Nanobody variants against a Mesorhizobium branching enzyme

The target is 1,4-alpha-glucan branching enzyme from an unclassified Mesorhizobium.

Target sequence, possibly a single domain: MSEAMTTSNHEVIRAWIEAREGRPAVVAAQGKAATLRVDFGEGDEDLRPIEWEDFFKFLDDNNLAFVHQDMTAEGITSRFNKFVPRE

Starting nanobody (VHH), numbered sequentially along the chain: QVQLQESGGGLVQPGGSLRLSCAASGFTSSSIAMSWVRQAPGEGREWVSVIFIVNGPTYYVDSVKGRFTIARDNVKNTLYLLMDSLKSDDTAVYYCAKDEARRGGGFKEYWGQGTQVTVSS

Predicted starting complex, target first:
Amino acid sequence: MSEAMTTSNHEVIRAWIEAREGRPAVVAAQGKAATLRVDFGEGDEDLRPIEWEDFFKFLDDNNLAFVHQDMTAEGITSRFNKFVPRE
Amino acid sequence: QVQLQESGGGLVQPGGSLRLSCAASGFTSSSIAMSWVRQAPGEGREWVSVIFIVNGPTYYVDSVKGRFTIARDNVKNTLYLLMDSLKSDDTAVYYCAKDEARRGGGFKEYWGQGTQVTVSS
């Protein structure tokens, strides 16, 4: 059984991110289409904040799903997330 | 610390096949996922495939479904990308990436150096 859960539900995604004090963001690659990210305020990438409306439009337009780990193996709240193509 | 080294790239004709390998030092209980990511000239990075380590589902970008297979060998600590029916659009540098858990619930992503795949007549 996978420790990771996958969803494309906007309300679930937003709730997960906000509960962990994250914000919707993108990272741009050399003037090309942005990649979705969650910004936890750690400053480890060149992240550009975006509005939730734009975040979810990008998710849907690019056929993406949100993979998230809720708890680590040690039972601590996890911030792991990844955007993957929908199946 | 995680170290990643890709190999298996090269020049191949359309319709051909390649197997990429990513030698990863130590799959550990802290490992979450491994991925193949490609970058064509002048393009952004595109996530090609992901495998989740614990009972892991696999995911593929639509353009490679049915043609590419992600697999891992825990004995050899190696991630593979088996590429069949290659097209010119698959030309890119292919990177291996690994997500590791960190204390406090965070994670860190490690990247290899990349291997060039060129699909050309």
């Amino acid at each position: 059984m996978s420790e990771a859960m996958t969803t494309s539900n906007h309300e679930v995604i937003r709730a997960w991110i906000e509960a962990r004090e994250g914000r919707p963001a993108v990272v741009a690659a050399q003037g090309k289409a942005a990649t979705l990210r969650v910004d936890f305020g750690e400053g480890d990438e060149d992240l550009r904040p975006i509005e939730w409306e734009d975040f979810f439009k990008f998710l849907d337009d690019n056929n993406l799903a949100f993979v998230h780990q809720d708890m680590t193996a040690e039972g601590i709240t996890s911030r792991f997330n990844k955007f993957v193509p929908r199946e | 610390q995680v170290q990643l080294q890709e190999s298996g790239g090269g020049l191949v004709q359309p319709g051909g096949s390649l197997r990429l390998s990513c030698a990863a030092s130590g799959f550990t209980s802290s490992s979450i996922a491994m991925s193949w990511v490609r970058q064509a000239p002048g393009e952004g990075r595109e996530w090609v495939s992901v495998i989740f380590i614990v009972n892991g589902p696999t995911y593929y970008v639509d353009s490679v479904k049915g043609r590419f297979t992600i697999a891992r060998d825990n004995v050899k600590n190696t991630l593979y990308l088996l590429m069949d029916s290659l097209k010119s659009d698959d030309t890119a540098v292919y990177y291996c990436a690994k997500d590791e858990a960190r204390r406090g619930g965070g994670f860190k992503e490690y990247w290899g150096q990349g291997t060039q795949v060129t699909v050309s007549s």

All structures and effects on binding described here are computed predictions, not measurements.

1. Y59H edits the binder's CDR2, where Tyr59 hydrogen-bonds to target Thr6 and rests against Thr6 and Val84. The calculation is indifferent, so the starting nanobody remains the parent sequence. His59 keeps only the Val84 contact, which suggests that the bond to Thr6 contributes little.

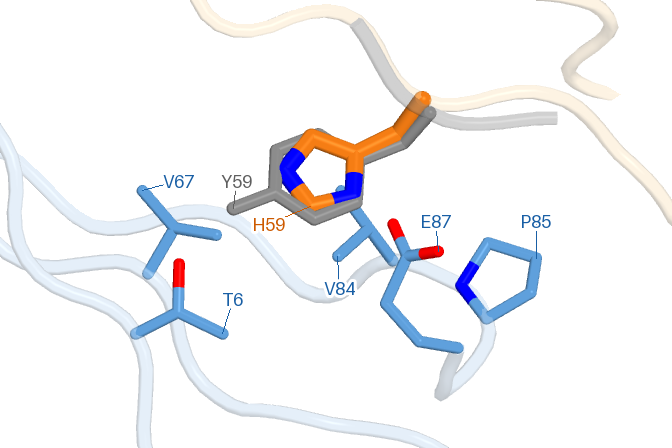
Y59H is shown with the old side chain in gray, the new one in orange, and target residues including Thr6 and Val84 in blue. In every panel, a dashed line is a polar contact in that particular model; a bond that most other predictions lack is treated as absent in the text.

2. D99P replaces a CDR3 aspartate that lies against target Phe80 and forms a salt bridge with Lys82. This candidate is strongly disfavored by the calculation and has no reliable pose. Losing the charge pair is a likely cause, though proline may also distort the loop.

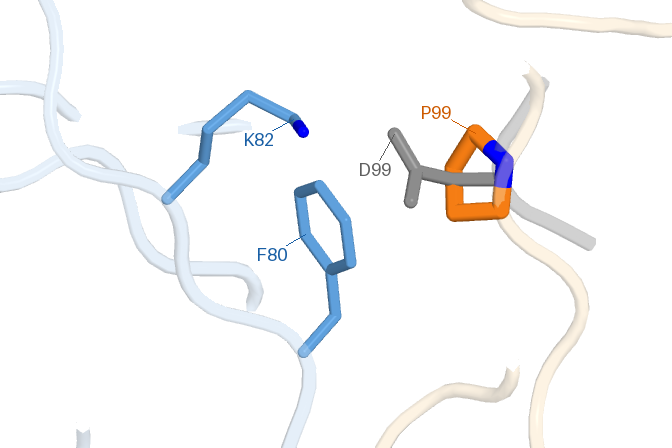
D99P is laid onto the parent's pose beside target Phe80 and Lys82.

3. A33G removes a CDR1 methyl group at a position that only grazes target Phe80. The result is about level with the parent sequence, which stays. Gly33 makes no lasting contact, and there was probably little to lose.

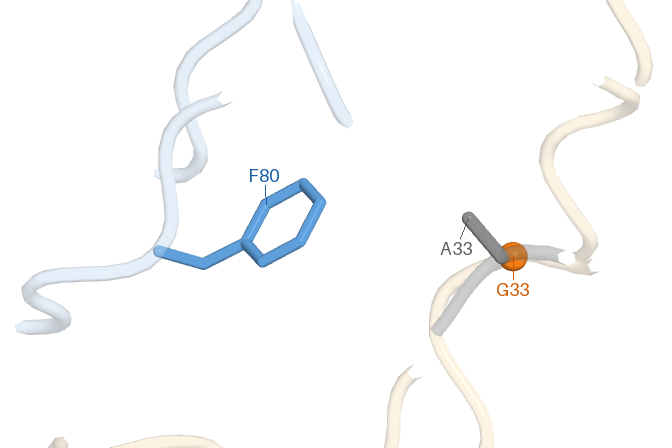
A33G is shown next to target Phe80.

4. Y59L puts an aliphatic side chain in place of the CDR2 tyrosine that meets target Thr6 and Val84. The calculation shows no real preference, and the edit is not kept. Leu59 gives up Thr6 and touches Val84 and Glu87. As with histidine, retaining some contact with Val84 appears sufficient.

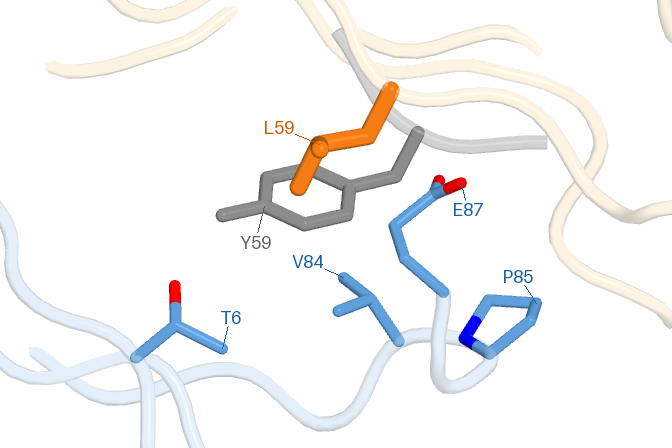
Y59L appears with target Thr6, Val84, Pro85 and Glu87.

5. D99M exchanges the CDR3 aspartate at target Phe80 and Lys82 for a flexible, uncharged residue. The calculation disfavors it heavily, and the binder cannot be placed with confidence. Methionine lacks proline's backbone restriction, so the missing carboxylate becomes the likelier explanation for both results.

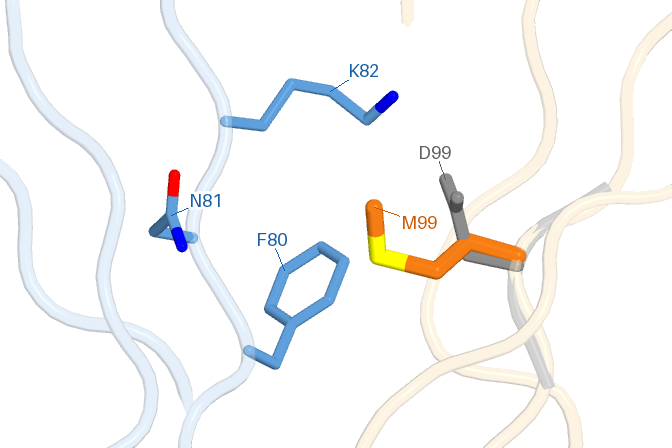
D99M is overlaid on the parent's pose near target Phe80, Asn81 and Lys82.

6. V54K adds a positive charge in CDR2, where Val54 lightly brushes target Ser2 and Glu3. The candidate is favored by the calculation and becomes the parent sequence. Lys54 itself only skims target Met1. Elsewhere, binder framework residue Trp47 gains contact with target Thr35, binder Glu109 forms a salt bridge with target Arg37, and binder Phe52 leaves target Ala4. The benefit may come from this resettling, since the lysine's own contacts do not explain it.

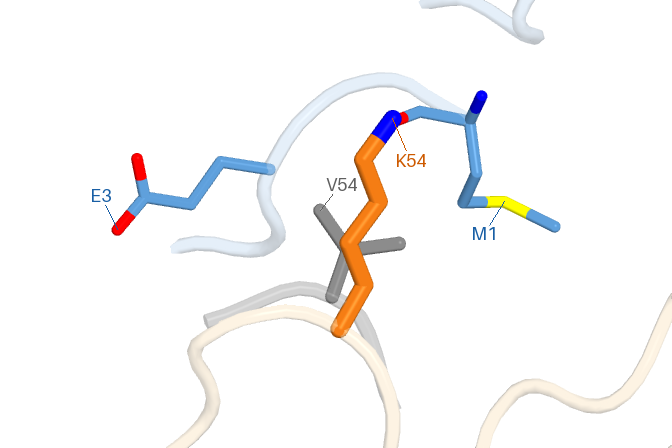
V54K is shown beside target Met1 and Glu3.

7. F52Y adds a hydroxyl to the CDR2 ring that sits among target Val67, Phe80, Lys82 and Val84. It is disfavored by a wide margin. Tyr52 hydrogen-bonds to the backbone of target Ser2 and touches Ala4 and Phe80, but leaves the rest of the patch. Binder Trp47 and Val50 also lose target Thr35 and Val84, respectively. The hydroxyl probably fits poorly in this largely nonpolar site, and the new bond does not make up for the packing.

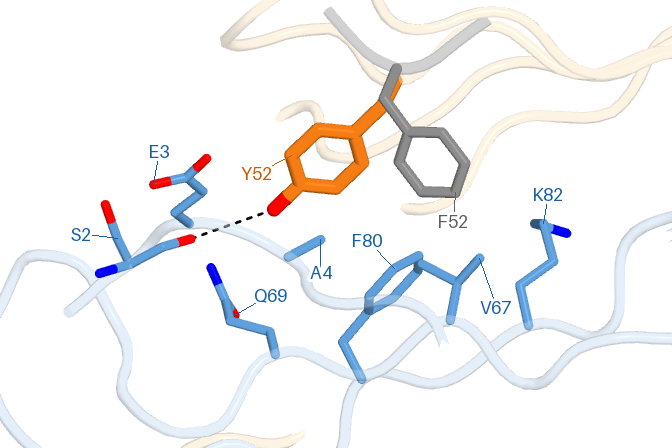
F52Y is drawn with target residues including Ser2, Ala4, Val67 and Phe80.

8. I32L moves the branch point of a CDR1 side chain that contacts target Met1 and Phe80. The calculation favors the edit, and it joins V54K in the parent sequence. Leu32 rests on Phe80 alone. With no new partner to explain the gain, a better shape match to the aromatic ring is a plausible reason.

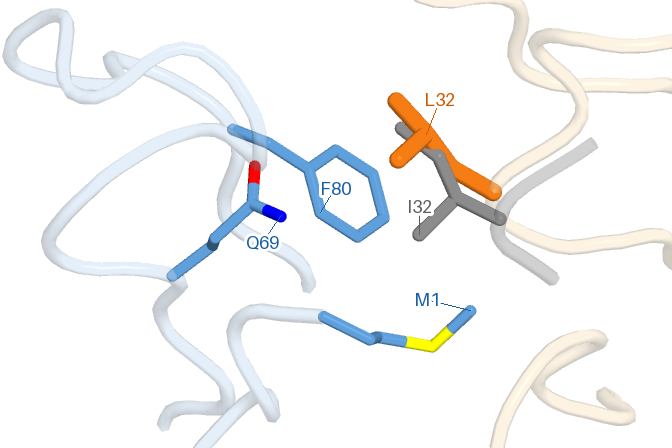
I32L appears with target Met1, Gln69 and Phe80.

9. G105K gives a side chain to the CDR3 glycine whose backbone hydrogen-bonds to that of target Arg79. This candidate is disfavored. The bond survives and Lys105 lies along target Ser78 and Arg79, but its positive charge comes close to the arginine's. Repulsion may contribute, as may the loss of glycine's backbone freedom.

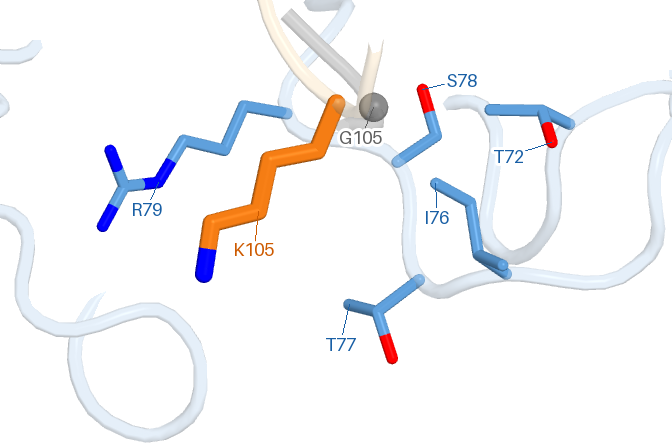
G105K is shown by the target loop containing Ser78 and Arg79.

10. L32V shortens the CDR1 residue resting on target Phe80. The calculation strongly disfavors the change. Val32 still reaches Phe80, while binder Phe52 loses contact with target Lys82. The smaller, beta-branched side chain may fill the space less well and shift the neighboring packing.

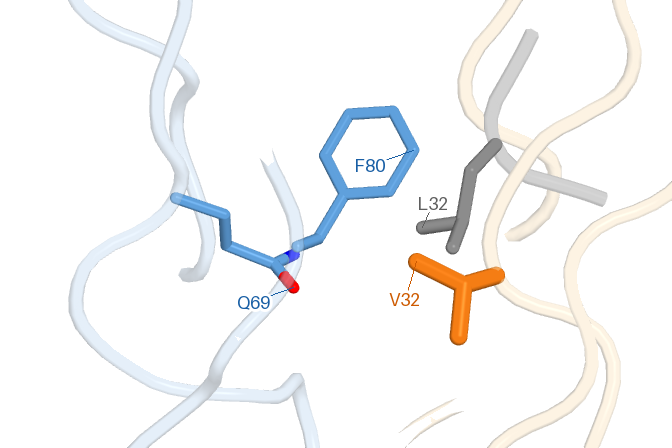
L32V is drawn beside target Gln69 and Phe80.

11. K54I puts a hydrophobic residue in place of CDR2 Lys54, which has no persistent target contact in the current parent sequence. The outcome is essentially unchanged, and lysine stays. Ile54 lies against target Ser2 and Glu3. Because an uncharged residue does as well, positive charge is unlikely to be the whole reason V54K is favored.

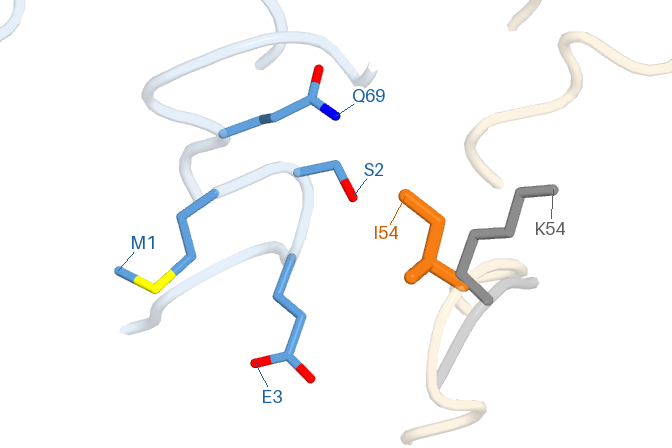
K54I appears with target Met1, Ser2, Glu3 and Gln69.

12. G105D introduces a negative charge at the CDR3 glycine that pairs with the backbone of target Arg79. It is sharply disfavored by the calculation. Asp105 keeps the backbone bond and adds both packing and a salt bridge with Arg79, so the contacts do not account for the result. With either charge disfavored, the loop probably depends on glycine's small size or unusual backbone angles.

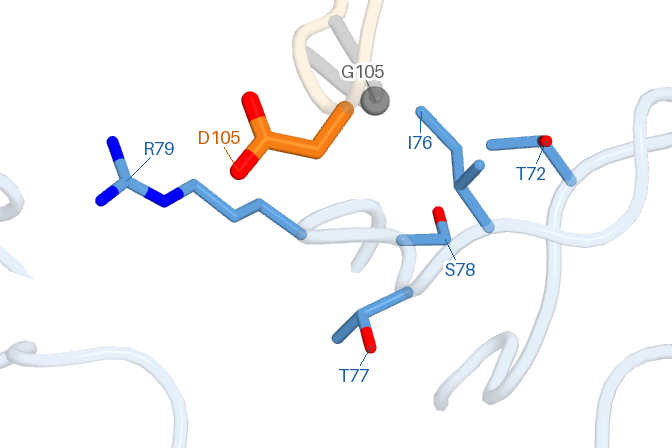
G105D is shown near target Thr72 and the stretch from Ile76 to Arg79.

13. G104D edits the adjacent CDR3 glycine, which makes only glancing contact with target Ile76, Thr77 and Arg79. The candidate is neither favored nor disfavored, and the parent sequence stands. Asp104 forms a salt bridge with Arg79, and binder Trp47 gains target Pro85. The cost of taking water away from the charges may cancel the benefit of pairing them.

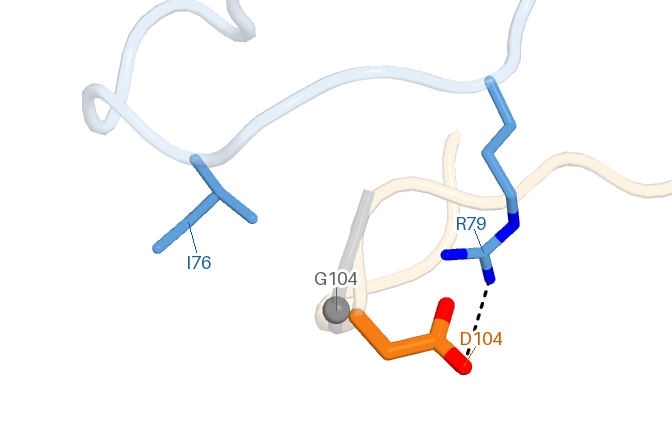
G104D is drawn with target Ile76 and Arg79.

14. F52L swaps the CDR2 ring that contacts target Val67, Phe80, Lys82 and Val84 for a smaller nonpolar side chain. Favored by the calculation, it is carried into the parent sequence. Leu52 touches only Val67, but binder Ala33 now meets target Lys82 and binder Lys54 meets target Glu3. Less bulk may let nearby residues settle closer, a reading that also fits the result for the larger tyrosine.

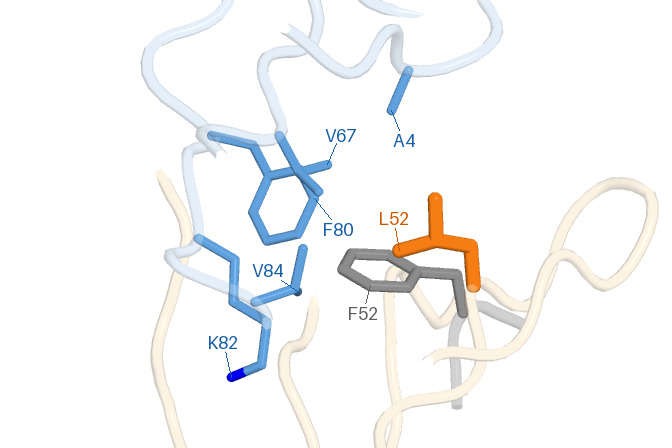
F52L appears among target Ala4, Val67, Phe80, Lys82 and Val84.

15. L32F places an aromatic ring at the CDR1 position that leans on target Phe80. The calculation disfavors this candidate by a large margin. Phe32 keeps Phe80 and adds target Gln69, and binder Arg102 gains a salt bridge with target Asp44. However, binder Lys54 and Tyr59 lose their packing against target Glu3 and Thr6, respectively. The ring may be too bulky, nudging CDR2 out of place.

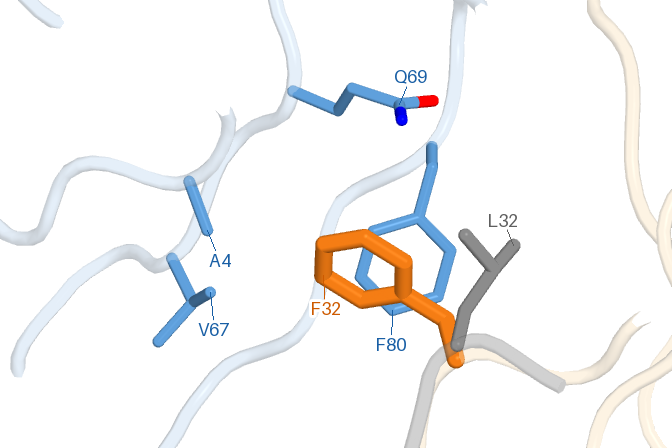
L32F is shown with target Ala4, Val67, Gln69 and Phe80.

16. F107E substitutes an acid for the CDR3 phenylalanine lying against target Arg79 and Phe80. The edit is heavily disfavored, and no dependable pose emerges. This surface probably needs a broad nonpolar partner, which a carboxylate cannot supply even with an arginine nearby.

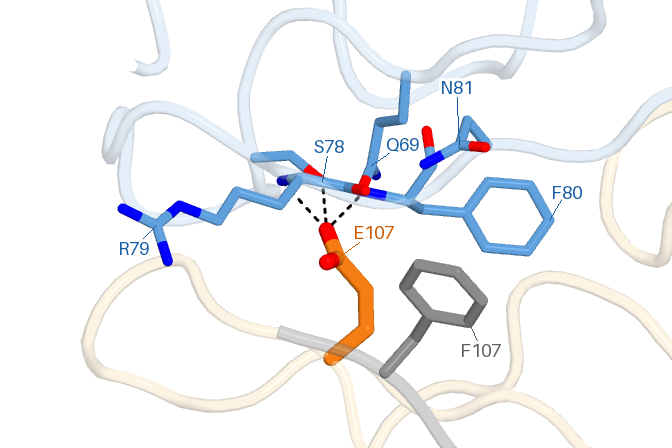
F107E is drawn with target residues including Arg79 and Phe80.

17. D99V places a small hydrophobic residue where CDR3 Asp99 touches target Phe80 and pairs with Lys82. The calculation strongly disfavors it. The binder adopts a different pose, with Val99 just brushing target Ala33, Ala34 and Thr35. Proline, methionine and valine all lack the negative charge, which points to the Lys82 salt bridge as an anchor.

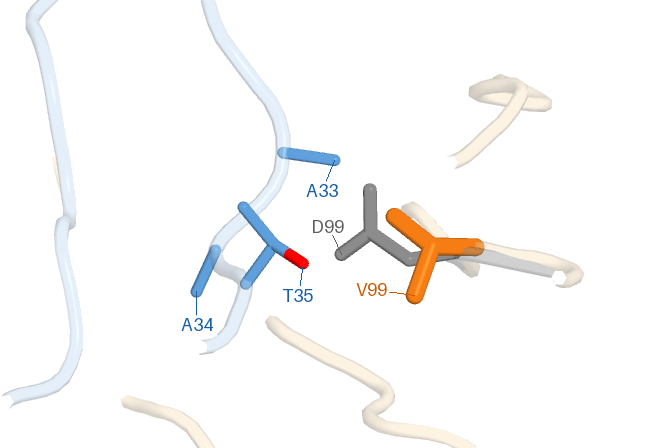
D99V is shown near target Ala33, Ala34 and Thr35, with the parent binder laid onto the new pose.

18. V50W enlarges a CDR2 residue that sits against target Lys82 and Val84. This candidate is disfavored by the calculation. Trp50 keeps both contacts and reaches Pro85, but target Lys82 loses its packing with binder Ala33 and its hydrogen bond with binder Ser35. Binder Trp47 also parts from target Thr35. The indole likely crowds the residues gathered around Lys82.

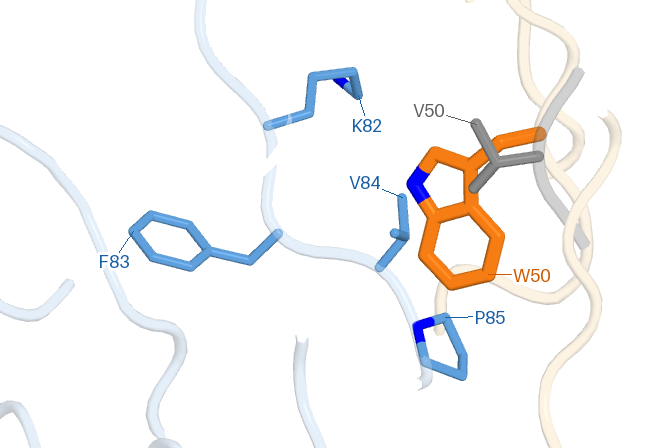
V50W appears beside target Lys82, Phe83, Val84 and Pro85.

19. N55S shortens the CDR2 asparagine that touches and hydrogen-bonds to target Glu3. The calculation rates it about even with the parent sequence, which is retained. Ser55 still touches Glu3 without the bond, and binder Lys54 loses its Glu3 contact. These interactions near the target's N-terminus appear to matter little.

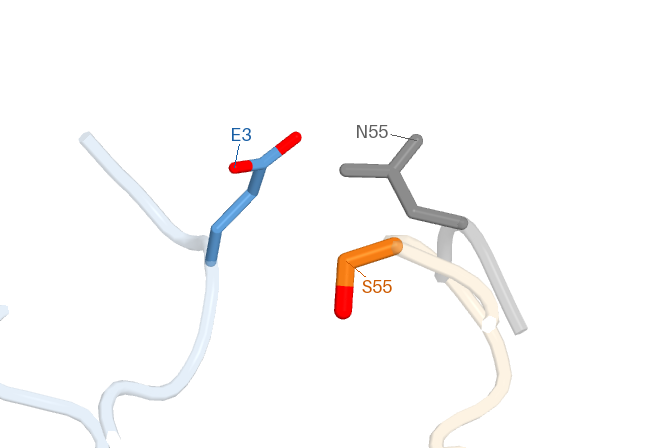
N55S is shown next to target Glu3.

The best candidate overall combines V54K, I32L and F52L. The calculation favors it strongly over the starting nanobody, and its interface is predicted with confidence.

Final sequence: QVQLQESGGGLVQPGGSLRLSCAASGFTSSSLAMSWVRQAPGEGREWVSVILIKNGPTYYVDSVKGRFTIARDNVKNTLYLLMDSLKSDDTAVYYCAKDEARRGGGFKEYWGQGTQVTVSS

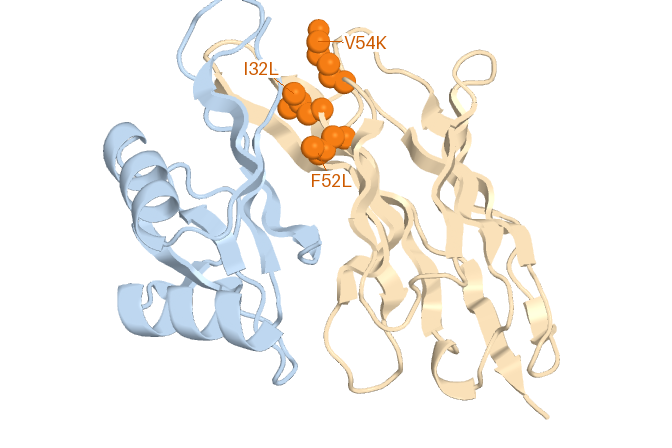
The whole final complex is shown with the target in pale blue, the binder in pale orange, and the side chains that differ from the start as orange spheres.

The predictions favor a binder that fits closely around target Arg79, Phe80 and Lys82. In the binder's CDR3, that means an acidic Asp99 to pair with Lys82, a nonpolar Phe107 over Arg79 and Phe80, and Gly105 at the backbone bond to Arg79. Binder Ser35 and Glu109 add polar contacts with Lys82 in the model, though neither is tested by an edit.

At the neighboring hydrophobic positions, moderate size is preferred: binder Leu32 on target Phe80, Leu52 on target Val67, and Val50 on target Lys82 and Val84. Lysine is favored over valine at binder position 54, with isoleucine doing about as well as lysine. Binder positions 33, 55, 59 and 104 tolerate the edits tried without gaining from them.

The binder edits to avoid, according to the predictions, are removing the charge at 99, putting an acid at 107, giving 105 a charged side chain, shrinking 32 to valine, and adding bulk at 32, 50 or 52. An extra hydrogen bond or salt bridge does not by itself improve predicted binding, and the fit around Phe80 and Lys82 appears to matter more.